User: The target is alpha-galactosidase: MYKYLFICVILITLNALDNGLGRKPPMGWNPWNKYGCNINEEIVRQTADALVKTGLAAAGYIYLNLDDCWQSARDPATKKIIADPVKFPSGIPSLVQYVHSRGLKFGLYSDAGMQTCEGKPGSLGYEEIDAQTYAEWDIDYLKYDNCHTDGTSPKVRYPPMSAALMKQTKKIYFSMCEWGLEKPWLWAPPIANSWRTTGDISDHWYSFIAILEEQANLAQYAGPGQWNDPDMLEVGNGGMKTHEYQAHFALWAILKAPLLIGCDITNMSQDTKKILMNPEVIAVNQDSLGIQATRVKKVLTSEVWAAQVADNGAGVVAVLFNQASLQESITIEFDKLGISGDQNVRDLINQVELGVATVSYTTQVPARSVVMVKFRNARSEQ
The starting minibinder is: MTEKELKKLERKIEFKEMKEFVEELQKNHPGNSEKQRPFIRQVKKLFKKYREFFFKDDDDEEEL

Structure prediction before any mutation:
Amino acid sequence: MYKYLFICVILITLNALDNGLGRKPPMGWNPWNKYGCNINEEIVRQTADALVKTGLAAAGYIYLNLDDCWQSARDPATKKIIADPVKFPSGIPSLVQYVHSRGLKFGLYSDAGMQTCEGKPGSLGYEEIDAQTYAEWDIDYLKYDNCHTDGTSPKVRYPPMSAALMKQTKKIYFSMCEWGLEKPWLWAPPIANSWRTTGDISDHWYSFIAILEEQANLAQYAGPGQWNDPDMLEVGNGGMKTHEYQAHFALWAILKAPLLIGCDITNMSQDTKKILMNPEVIAVNQDSLGIQATRVKKVLTSEVWAAQVADNGAGVVAVLFNQASLQESITIEFDKLGISGDQNVRDLINQVELGVATVSYTTQVPARSVVMVKFRNARSEQ
Amino acid sequence: MTEKELKKLERKIEFKEMKEFVEELQKNHPGNSEKQRPFIRQVKKLFKKYREFFFKDDDDEEEL
Repeated sequence: MYKYLFICVILITLNALDNGLGRKPPMGWNPWNKYGCNINEEIVRQTADALVKTGLAAAGYIYLNLDDCWQSARDPATKKIIADPVKFPSGIPSLVQYVHSRGLKFGLYSDAGMQTCEGKPGSLGYEEIDAQTYAEWDIDYLKYDNCHTDGTSPKVRYPPMSAALMKQTKKIYFSMCEWGLEKPWLWAPPIANSWRTTGDISDHWYSFIAILEEQANLAQYAGPGQWNDPDMLEVGNGGMKTHEYQAHFALWAILKAPLLIGCDITNMSQDTKKILMNPEVIAVNQDSLGIQATRVKKVLTSEVWAAQVADNGAGVVAVLFNQASLQESITIEFDKLGISGDQNVRDLINQVELGVATVSYTTQVPARSVVMVKFRNARSEQ
Repeated sequence: MTEKELKKLERKIEFKEMKEFVEELQKNHPGNSEKQRPFIRQVKKLFKKYREFFFKDDDDEEEL
């Protein structure tokens, strides 16, 4: 028994990137889903101030990341990447200092190709100098995309940047964005803190559903320091209804996805704030066990996703998800959750106790909506 | 309309919406369609699975 437990712990730690980062999924903001290339220094400063002023930073959203289009050229003499002088006239180091002064972290973006997806200079062949530059600039996070390559496998192109980042005294969260090609969950854990599992999300119900479906068999590959990334949040971008965004957020939370806000946070509706700032849903994403949910039940368009949790009282969290356009009754049997006896049931979205259930829990779930509940033993001494 | 008829109508509407989404995704390929291609295949696979699952009872209606 002791020998096998020791071997399992060693194998898990030997498979994970050992940079001390991403012990929990990162939470933050990224401009791409809202702004694309229409990003600049002023938007970044205003977003940094808004992360603090709205309370989003206090809720845990501390990574302020850039995406594509911050670059202009590569210095022909030094080979260092140059920020766009029109979009970022004060330069990246000055902007990093500003963001850090707000108690936040700052991320950048590059590409494992000759160019980024928007045609800016990529890092292929420049991994050492780019990693050194990011560390000198005090960058906390790197998103690394997969456009305009030399045609070699991502298994060849991604490790050199990981190795270059690991040489730096400053450790940088490494987020692979190679779109799930060649099943990164099998080879990325020793070189990255997270990896995209699919192509890009769009602000559309069926985009989110298709991405969710791809997560169903990936939970075994996720844990502290190594996360499946189903792409960033669309909450608040206007292409879905409030209850659809609530479903999106709850499912991303229980999946232990990185939670990167993709909307304009300087002018959020109250509904958007309520979704993004729900401390009980966030606590599921940030749970210390780092267990990604599995789909434990599927009947037609009704699904149940569940994960064990430890924080705020040990138990099992379940998301009862109705994908249909009509209200449905959804039942989750406790034996499918590995629990038994009387269970206290708490609604994490509405933050209320629902009473005691035995054997199973049944509720009505509105169209394209979720009910997110936590089960705890009613008579447990802890 | 009966409960069975309402659910069948719902399935047809969802099926049409999924089909329109796939068509729009294919039509609006970005310059780098390579990252969209695996996703489009997975959406089509999900679409086919749901169609087969939702409409397996159609034979009963044909017999009436």

Reply: Every structure and binding outcome here is a computed prediction, not a measurement.

User: Take proline in place of binder Glu34, which rests on target Trp179, and tyrosine in place of Phe53, which rests on target Leu300. Would binding get stronger?

Reply: Yes, it is predicted to, and this variant becomes the parent. Pro34 only grazes target Trp179 and Leu181, while Tyr53 lies against Thr301 and Ala324. Proline may stiffen its loop, but either mutation could be responsible.

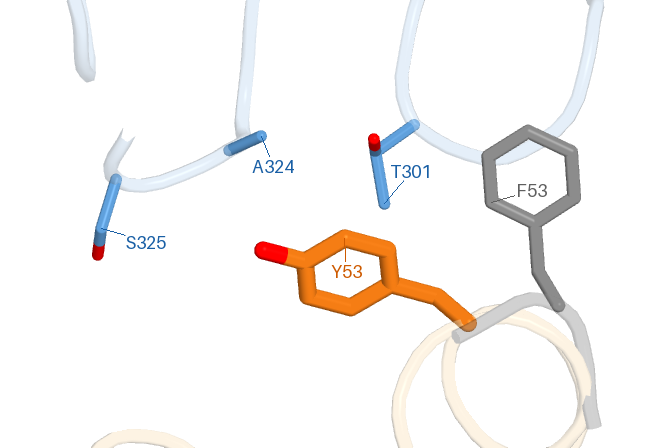
Tyrosine in place of Phe53 near target Thr301, Ala324 and Ser325, with the old binder overlaid on the new pose (old side chain gray, new orange, target blue). Dashes in these pictures mark polar contacts in a single prediction; the text goes by what most predictions agree on, which may be fewer bonds.

User: Does affinity improve with asparagine in place of Met18, glutamate in place of Lys49 and glutamine in place of Glu52? On the target, Met18 touches Tyr206, Lys49 pairs with Glu213, and Glu52 grazes Leu300.

Reply: No, predicted affinity drops sharply, and no reliable pose emerges. Glu49 would probably repel target Glu213, and Asn18 offers Tyr206 less nonpolar surface.

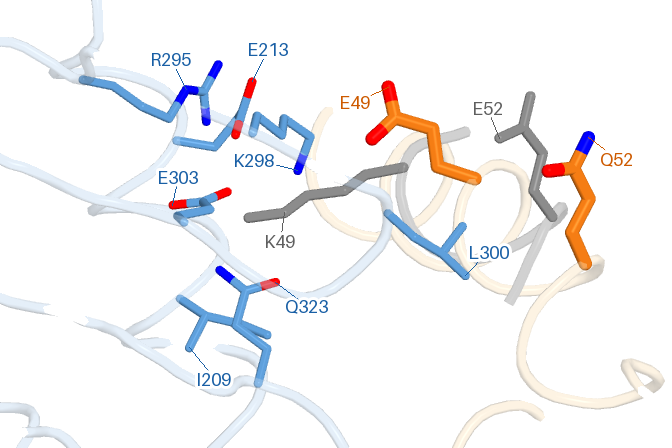
Glutamate in place of Lys49 and glutamine in place of Glu52, near target Glu213 and Leu300.

User: I need a binder at least as good as the parent. Does isoleucine in place of Phe21, with phenylalanine in place of Tyr53, clear that bar? Phe21 covers target His204, Tyr206 and Ser207; Tyr53 meets Thr301 and Ala324.

Reply: No, it is predicted to fall far short, with no dependable placement. The starting design docks with Phe53, so I suspect Ile21, whose branch near the backbone may fit this patch poorly.

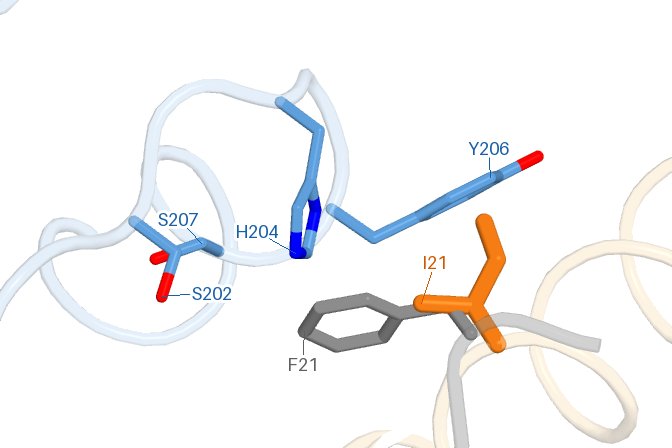
Isoleucine in place of Phe21, near target His204, Tyr206 and Ser207.

User: Glu14 hydrogen-bonds to target Ser325, Pro34 grazes Trp179, and Lys35 touches Trp179 and pairs with Asp200. Do threonine in place of Glu14, leucine in place of Pro34 and tyrosine in place of Lys35 weaken or strengthen association?

Reply: They weaken the modelled association. Thr14 and Leu34 make little contact. Tyr35 touches target Trp179 and Gly199 and bonds to Asp200's backbone, but giving up the salt bridge may be costly.

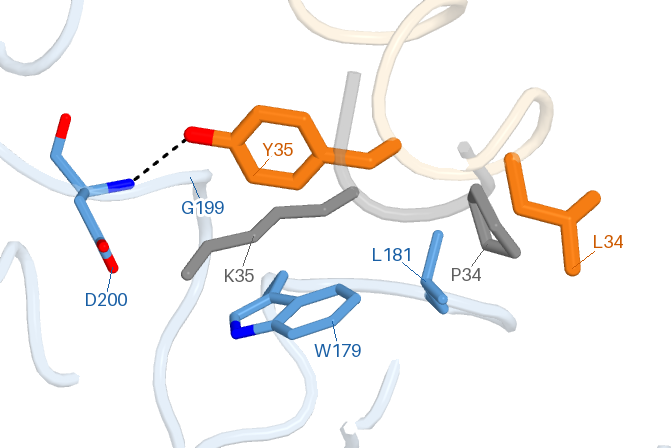
Tyrosine in place of Lys35 and leucine in place of Pro34, near target Trp179, Leu181 and Asp200.

User: Would binding get stronger with lysine in place of Leu46 and aspartate in place of Glu52? Leu46 sits against target Ile209 and Ala210; Glu52 skims Leu300.

Reply: No, it is expected to weaken greatly, and the binder finds no convincing position. Pressing a charge onto that nonpolar patch is the likelier cause.

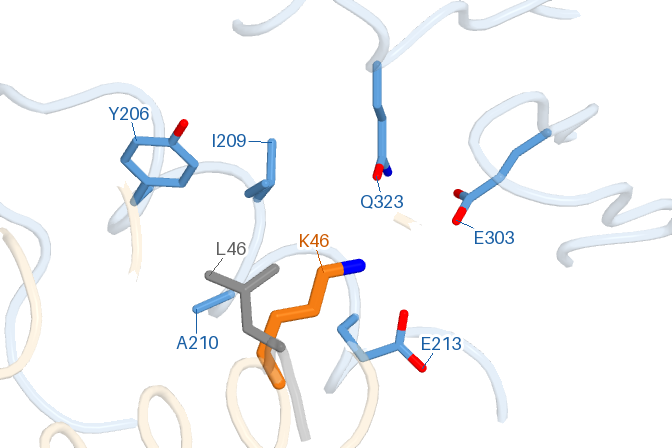
Lysine in place of Leu46, near target Ile209 and Ala210.

User: Does affinity improve with tryptophan in place of Glu14, which bonds to target Ser325, and leucine in place of Gln42, which touches target Glu214?

Reply: No, computed affinity drops. Trp14 reaches target Tyr206, and Leu42 meets Thr198, Ala210 and Glu214. Leucine's side chain cannot hydrogen-bond, which may suit these partly polar surroundings poorly.

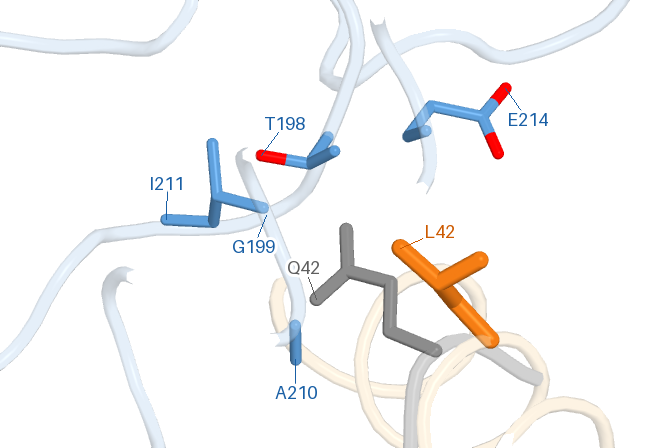
Leucine in place of Gln42, near target Thr198, Ala210 and Glu214.

User: Can aspartate in place of Glu14, with arginine in place of Phe39, match the parent? Glu14 bonds to target Ser325, and Phe39 just brushes Asp200.

Reply: Yes, it is predicted to surpass it, and becomes the parent. Arg39 forms a salt bridge with target Asp200, and Asp14 makes a backbone hydrogen bond with Tyr206. The pose shifts, bringing binder Lys12 to target Ala324, Ser325 and Glu328. Arginine plausibly suits the acidic loop, though its share is not isolated.

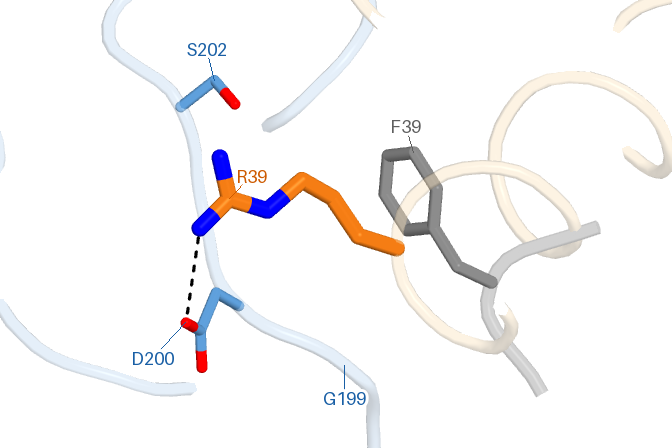
Arginine in place of Phe39, near target Gly199, Asp200 and Ser202.

User: Arg11 has a backbone hydrogen bond with target Ser325, and Gln42 now bonds to the backbone of target Gly199 and Asp200. What do glutamate in place of Arg11 and asparagine in place of Gln42 do to association?

Reply: They weaken it greatly in the prediction. Glu11 only skims target Leu326, and Asn42 keeps the bond to Gly199 but not Asp200. Asparagine may be too short, and Glu11 adds negative charge to a helix near target Glu328.

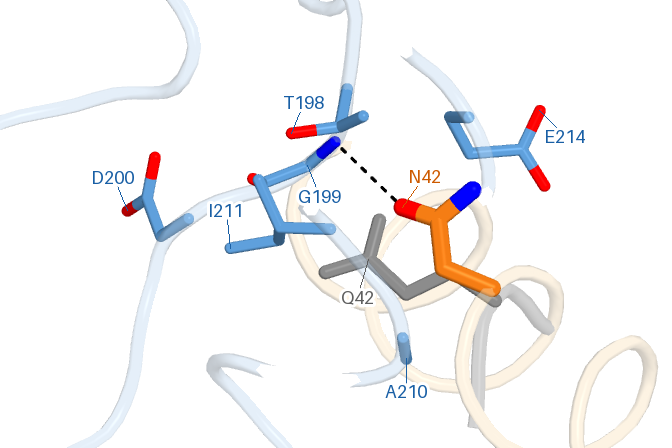
Asparagine in place of Gln42, near target Thr198, Gly199 and Asp200.

User: With threonine in place of that same Arg11, and alanine in place of Pro38, which rests on target Trp179, would binding get stronger?

Reply: No, predicted binding stays about the same, so the parent is kept. Ala38 still touches target Trp179, while Thr11 just brushes Leu326. A small residue seems sufficient at 38, and the bond at 11 looks dispensable.

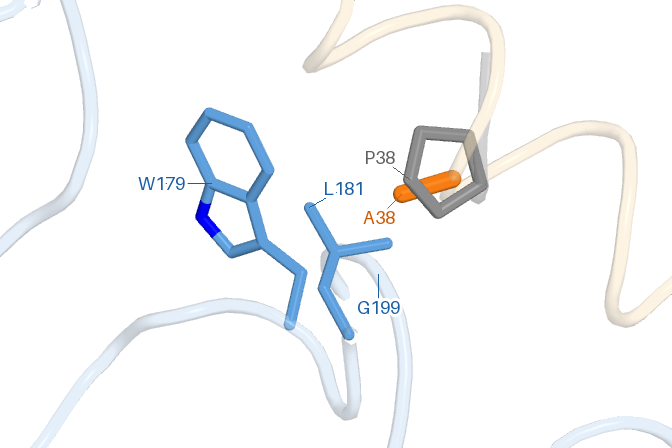
Alanine in place of Pro38, near target Trp179.

User: Does affinity improve with isoleucine in place of Lys12, aspartate in place of Pro38 and histidine in place of Tyr53? On the target, Lys12 engages Ala324, Ser325 and Glu328, Pro38 touches Trp179, and Tyr53 now touches Leu300.

Reply: No, predicted affinity falls steeply, leaving no trustworthy pose. Isoleucine cannot pair with target Glu328, and the other two mutations put polar groups against nonpolar surfaces. Any could contribute.

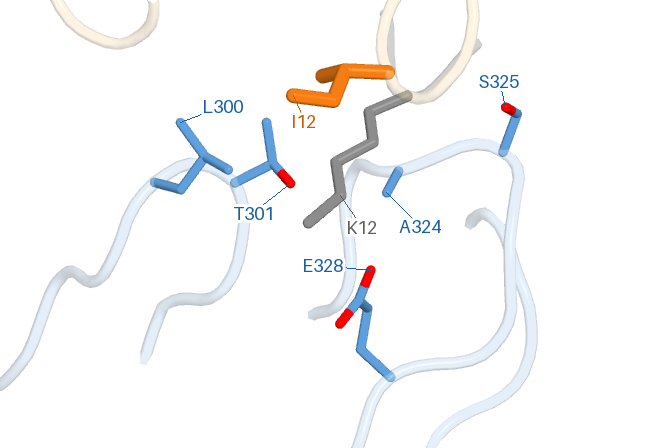
Isoleucine in place of Lys12, near target Ala324, Ser325 and Glu328.

User: Lys45 pairs with target Glu214, while Tyr53 and Phe54 rest on Leu300. Does a variant with tyrosine in place of Lys45 and methionine in place of both Tyr53 and Phe54 hold the parent's level?

Reply: No, it is predicted to fall short. Tyr45 touches target Glu213 and Met53 stays on Leu300, but Met54 loses steady contact. The missing salt bridge and reduced packing may both matter.

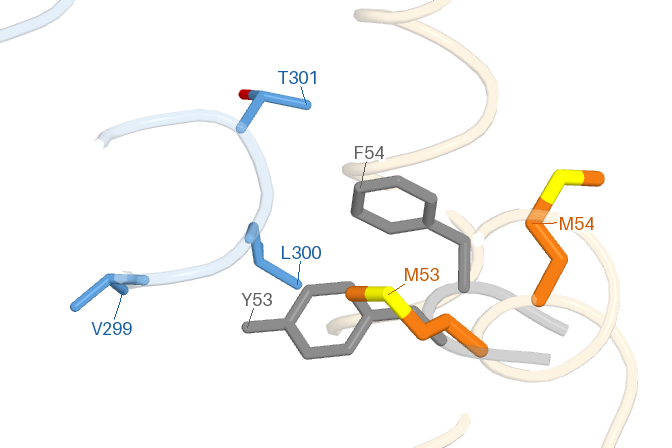
Methionine in place of Tyr53 and Phe54, near target Leu300 and Thr301.

User: How does association respond to tyrosine in place of both Phe21 and Lys35, plus threonine in place of Lys49? On the target, Phe21 covers Ser202, His204, Tyr206 and Ser207; Lys35 touches Cys117, Cys147 and Trp179; Lys49 pairs with Glu213.

Reply: The modelled association weakens greatly. Tyr21 loses target Ser202, Thr49 disengages, and Tyr35 keeps its neighbors and bonds to Asp200. These contacts don't explain so large a drop, though both variants with Tyr35 fare poorly.

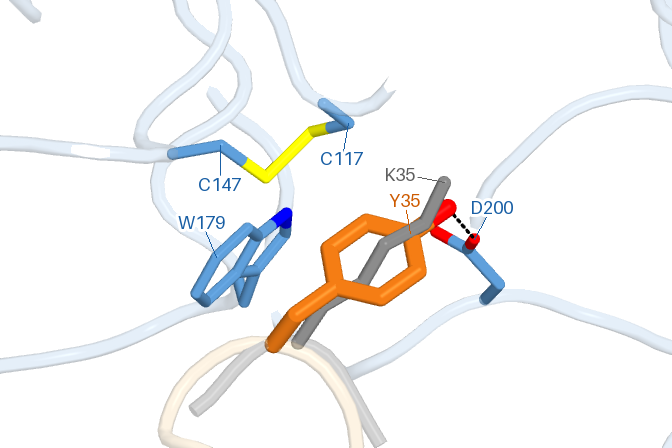
Tyrosine in place of Lys35, near target Cys117, Cys147, Trp179 and Asp200.

User: Glu17 touches target His204 and Tyr206 and pairs with Arg368; Tyr53 touches Leu300. Would valine in place of Glu17 and phenylalanine in place of Tyr53 strengthen binding?

Reply: No, expected binding is about unchanged, and the parent stays. Val17 retains target Tyr206, and Phe53 skims Leu300. Binder Lys7 takes over target Glu328 from Lys12. The Arg368 salt bridge appears not to be essential.

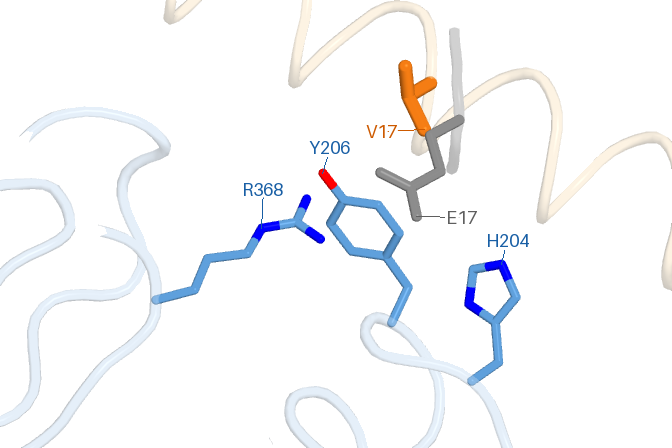
Valine in place of Glu17, near target His204, Tyr206 and Arg368.

User: Does affinity improve with serine in place of Arg11, bonded to target Ser325, and phenylalanine in place of Pro38, which lies on target Trp179?

Reply: No, computed affinity drops sharply. Ser11 grazes target Leu326, while Phe38 spreads over Trp179, Gly180, Leu181 and Thr198. Binder Arg39 and Gln42 lose contacts nearby, so the bulky ring may be crowding them out of position.

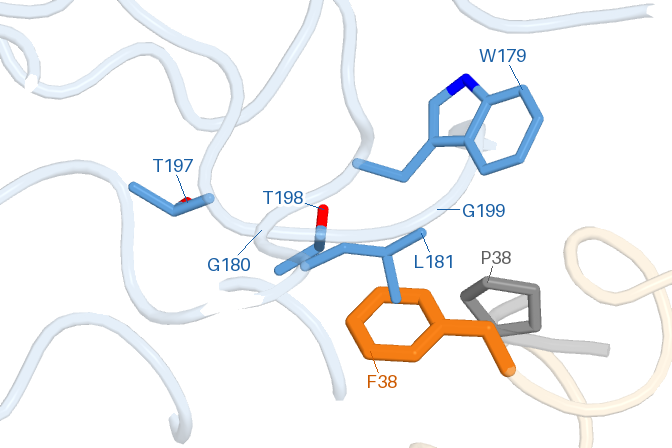
Phenylalanine in place of Pro38, near target Trp179, Leu181 and Thr198.

User: Take phenylalanine in place of Arg39, arginine in place of Lys45 and leucine in place of Phe54. The old residues meet target Asp200, Glu214 and Leu300, respectively. Is this at least as good as the parent?

Reply: No, it is predicted to fall far below. Arg45 preserves the salt bridge to target Glu214, but Phe39 trades Asp200 for Gly199 and Ile211, and Leu54 makes no lasting contact. Losing arginine's polar grip on the loop is a plausible cause.

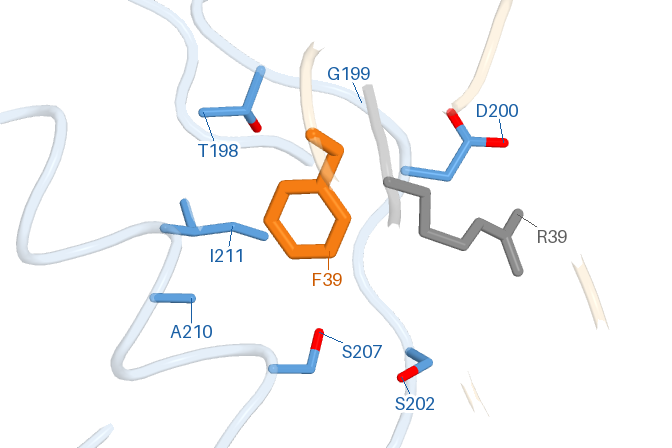
Phenylalanine in place of Arg39, near target Gly199, Asp200 and Ile211.

User: Do leucine in place of Phe21, isoleucine in place of Lys49 and histidine in place of Glu52 weaken or strengthen association? Phe21 covers target Ser202, His204, Tyr206 and Ser207, Lys49 pairs with Glu213, and Glu52 has no steady partner.

Reply: They strengthen the predicted association, and are carried forward. Leu21 holds target His204, Tyr206 and Ser207, Ile49 leans on Glu213, and His52 remains free. Binder Ile13 gains target Tyr206, and Arg39 swaps its Asp200 salt bridge for a backbone bond. Packing may have improved, but no single mutation can be credited.

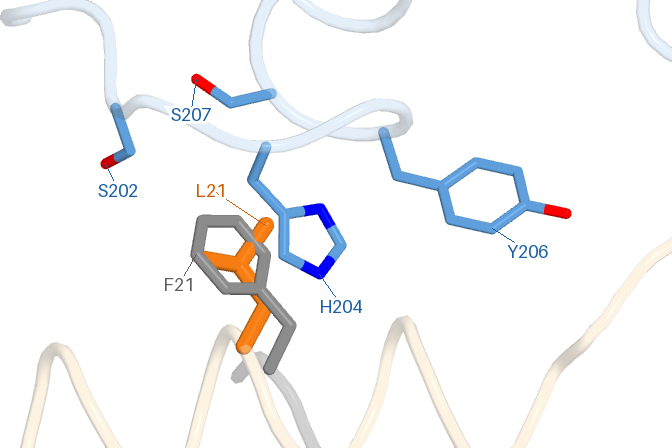
Leucine in place of Phe21, near target His204, Tyr206 and Ser207.

User: Which design is best overall, and what does this target want?

Reply: That last variant is best, predicted to bind far better than the start, with a confidently modelled interface: MTEKELKKLERKIDFKEMKELVEELQKNHPGNSPKQRPRIRQVKKLFKIYRHYFFKDDDDEEEL

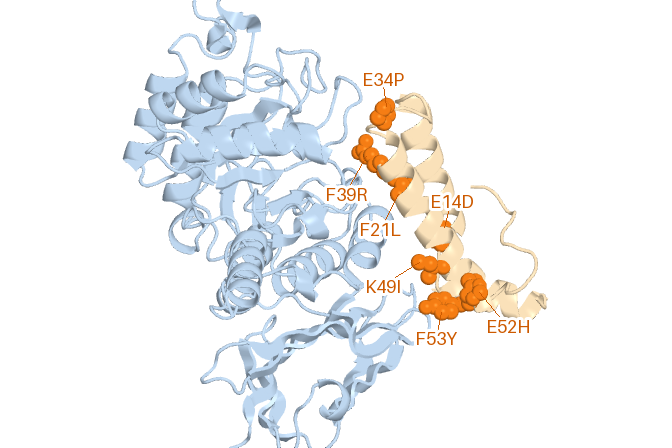
The final complex, target pale blue and binder pale orange, with side chains that differ from the start as orange spheres.

The predictions favor surrounding target Tyr206 with nonpolar binder residues: Ile13, Met18, Leu21, Tyr50 and Leu46, which also covers target Ile209 and Ala210. The target loop around Asp200 appears to want long polar side chains, supplied by binder Lys35, Arg39 and Gln42, with proline or alanine at 38 against target Trp179. Binder Lys12 and Lys45 complement target Glu328 and Glu214, isoleucine suits 49, and aromatic residues at 53 and 54 are worth keeping.

Although mutations always come in groups here, the predictions argue against charge at binder position 46, acid at 49, bulk or acid at 38, isoleucine or tyrosine at 21, tyrosine at 35, and shortening Gln42 or making it nonpolar.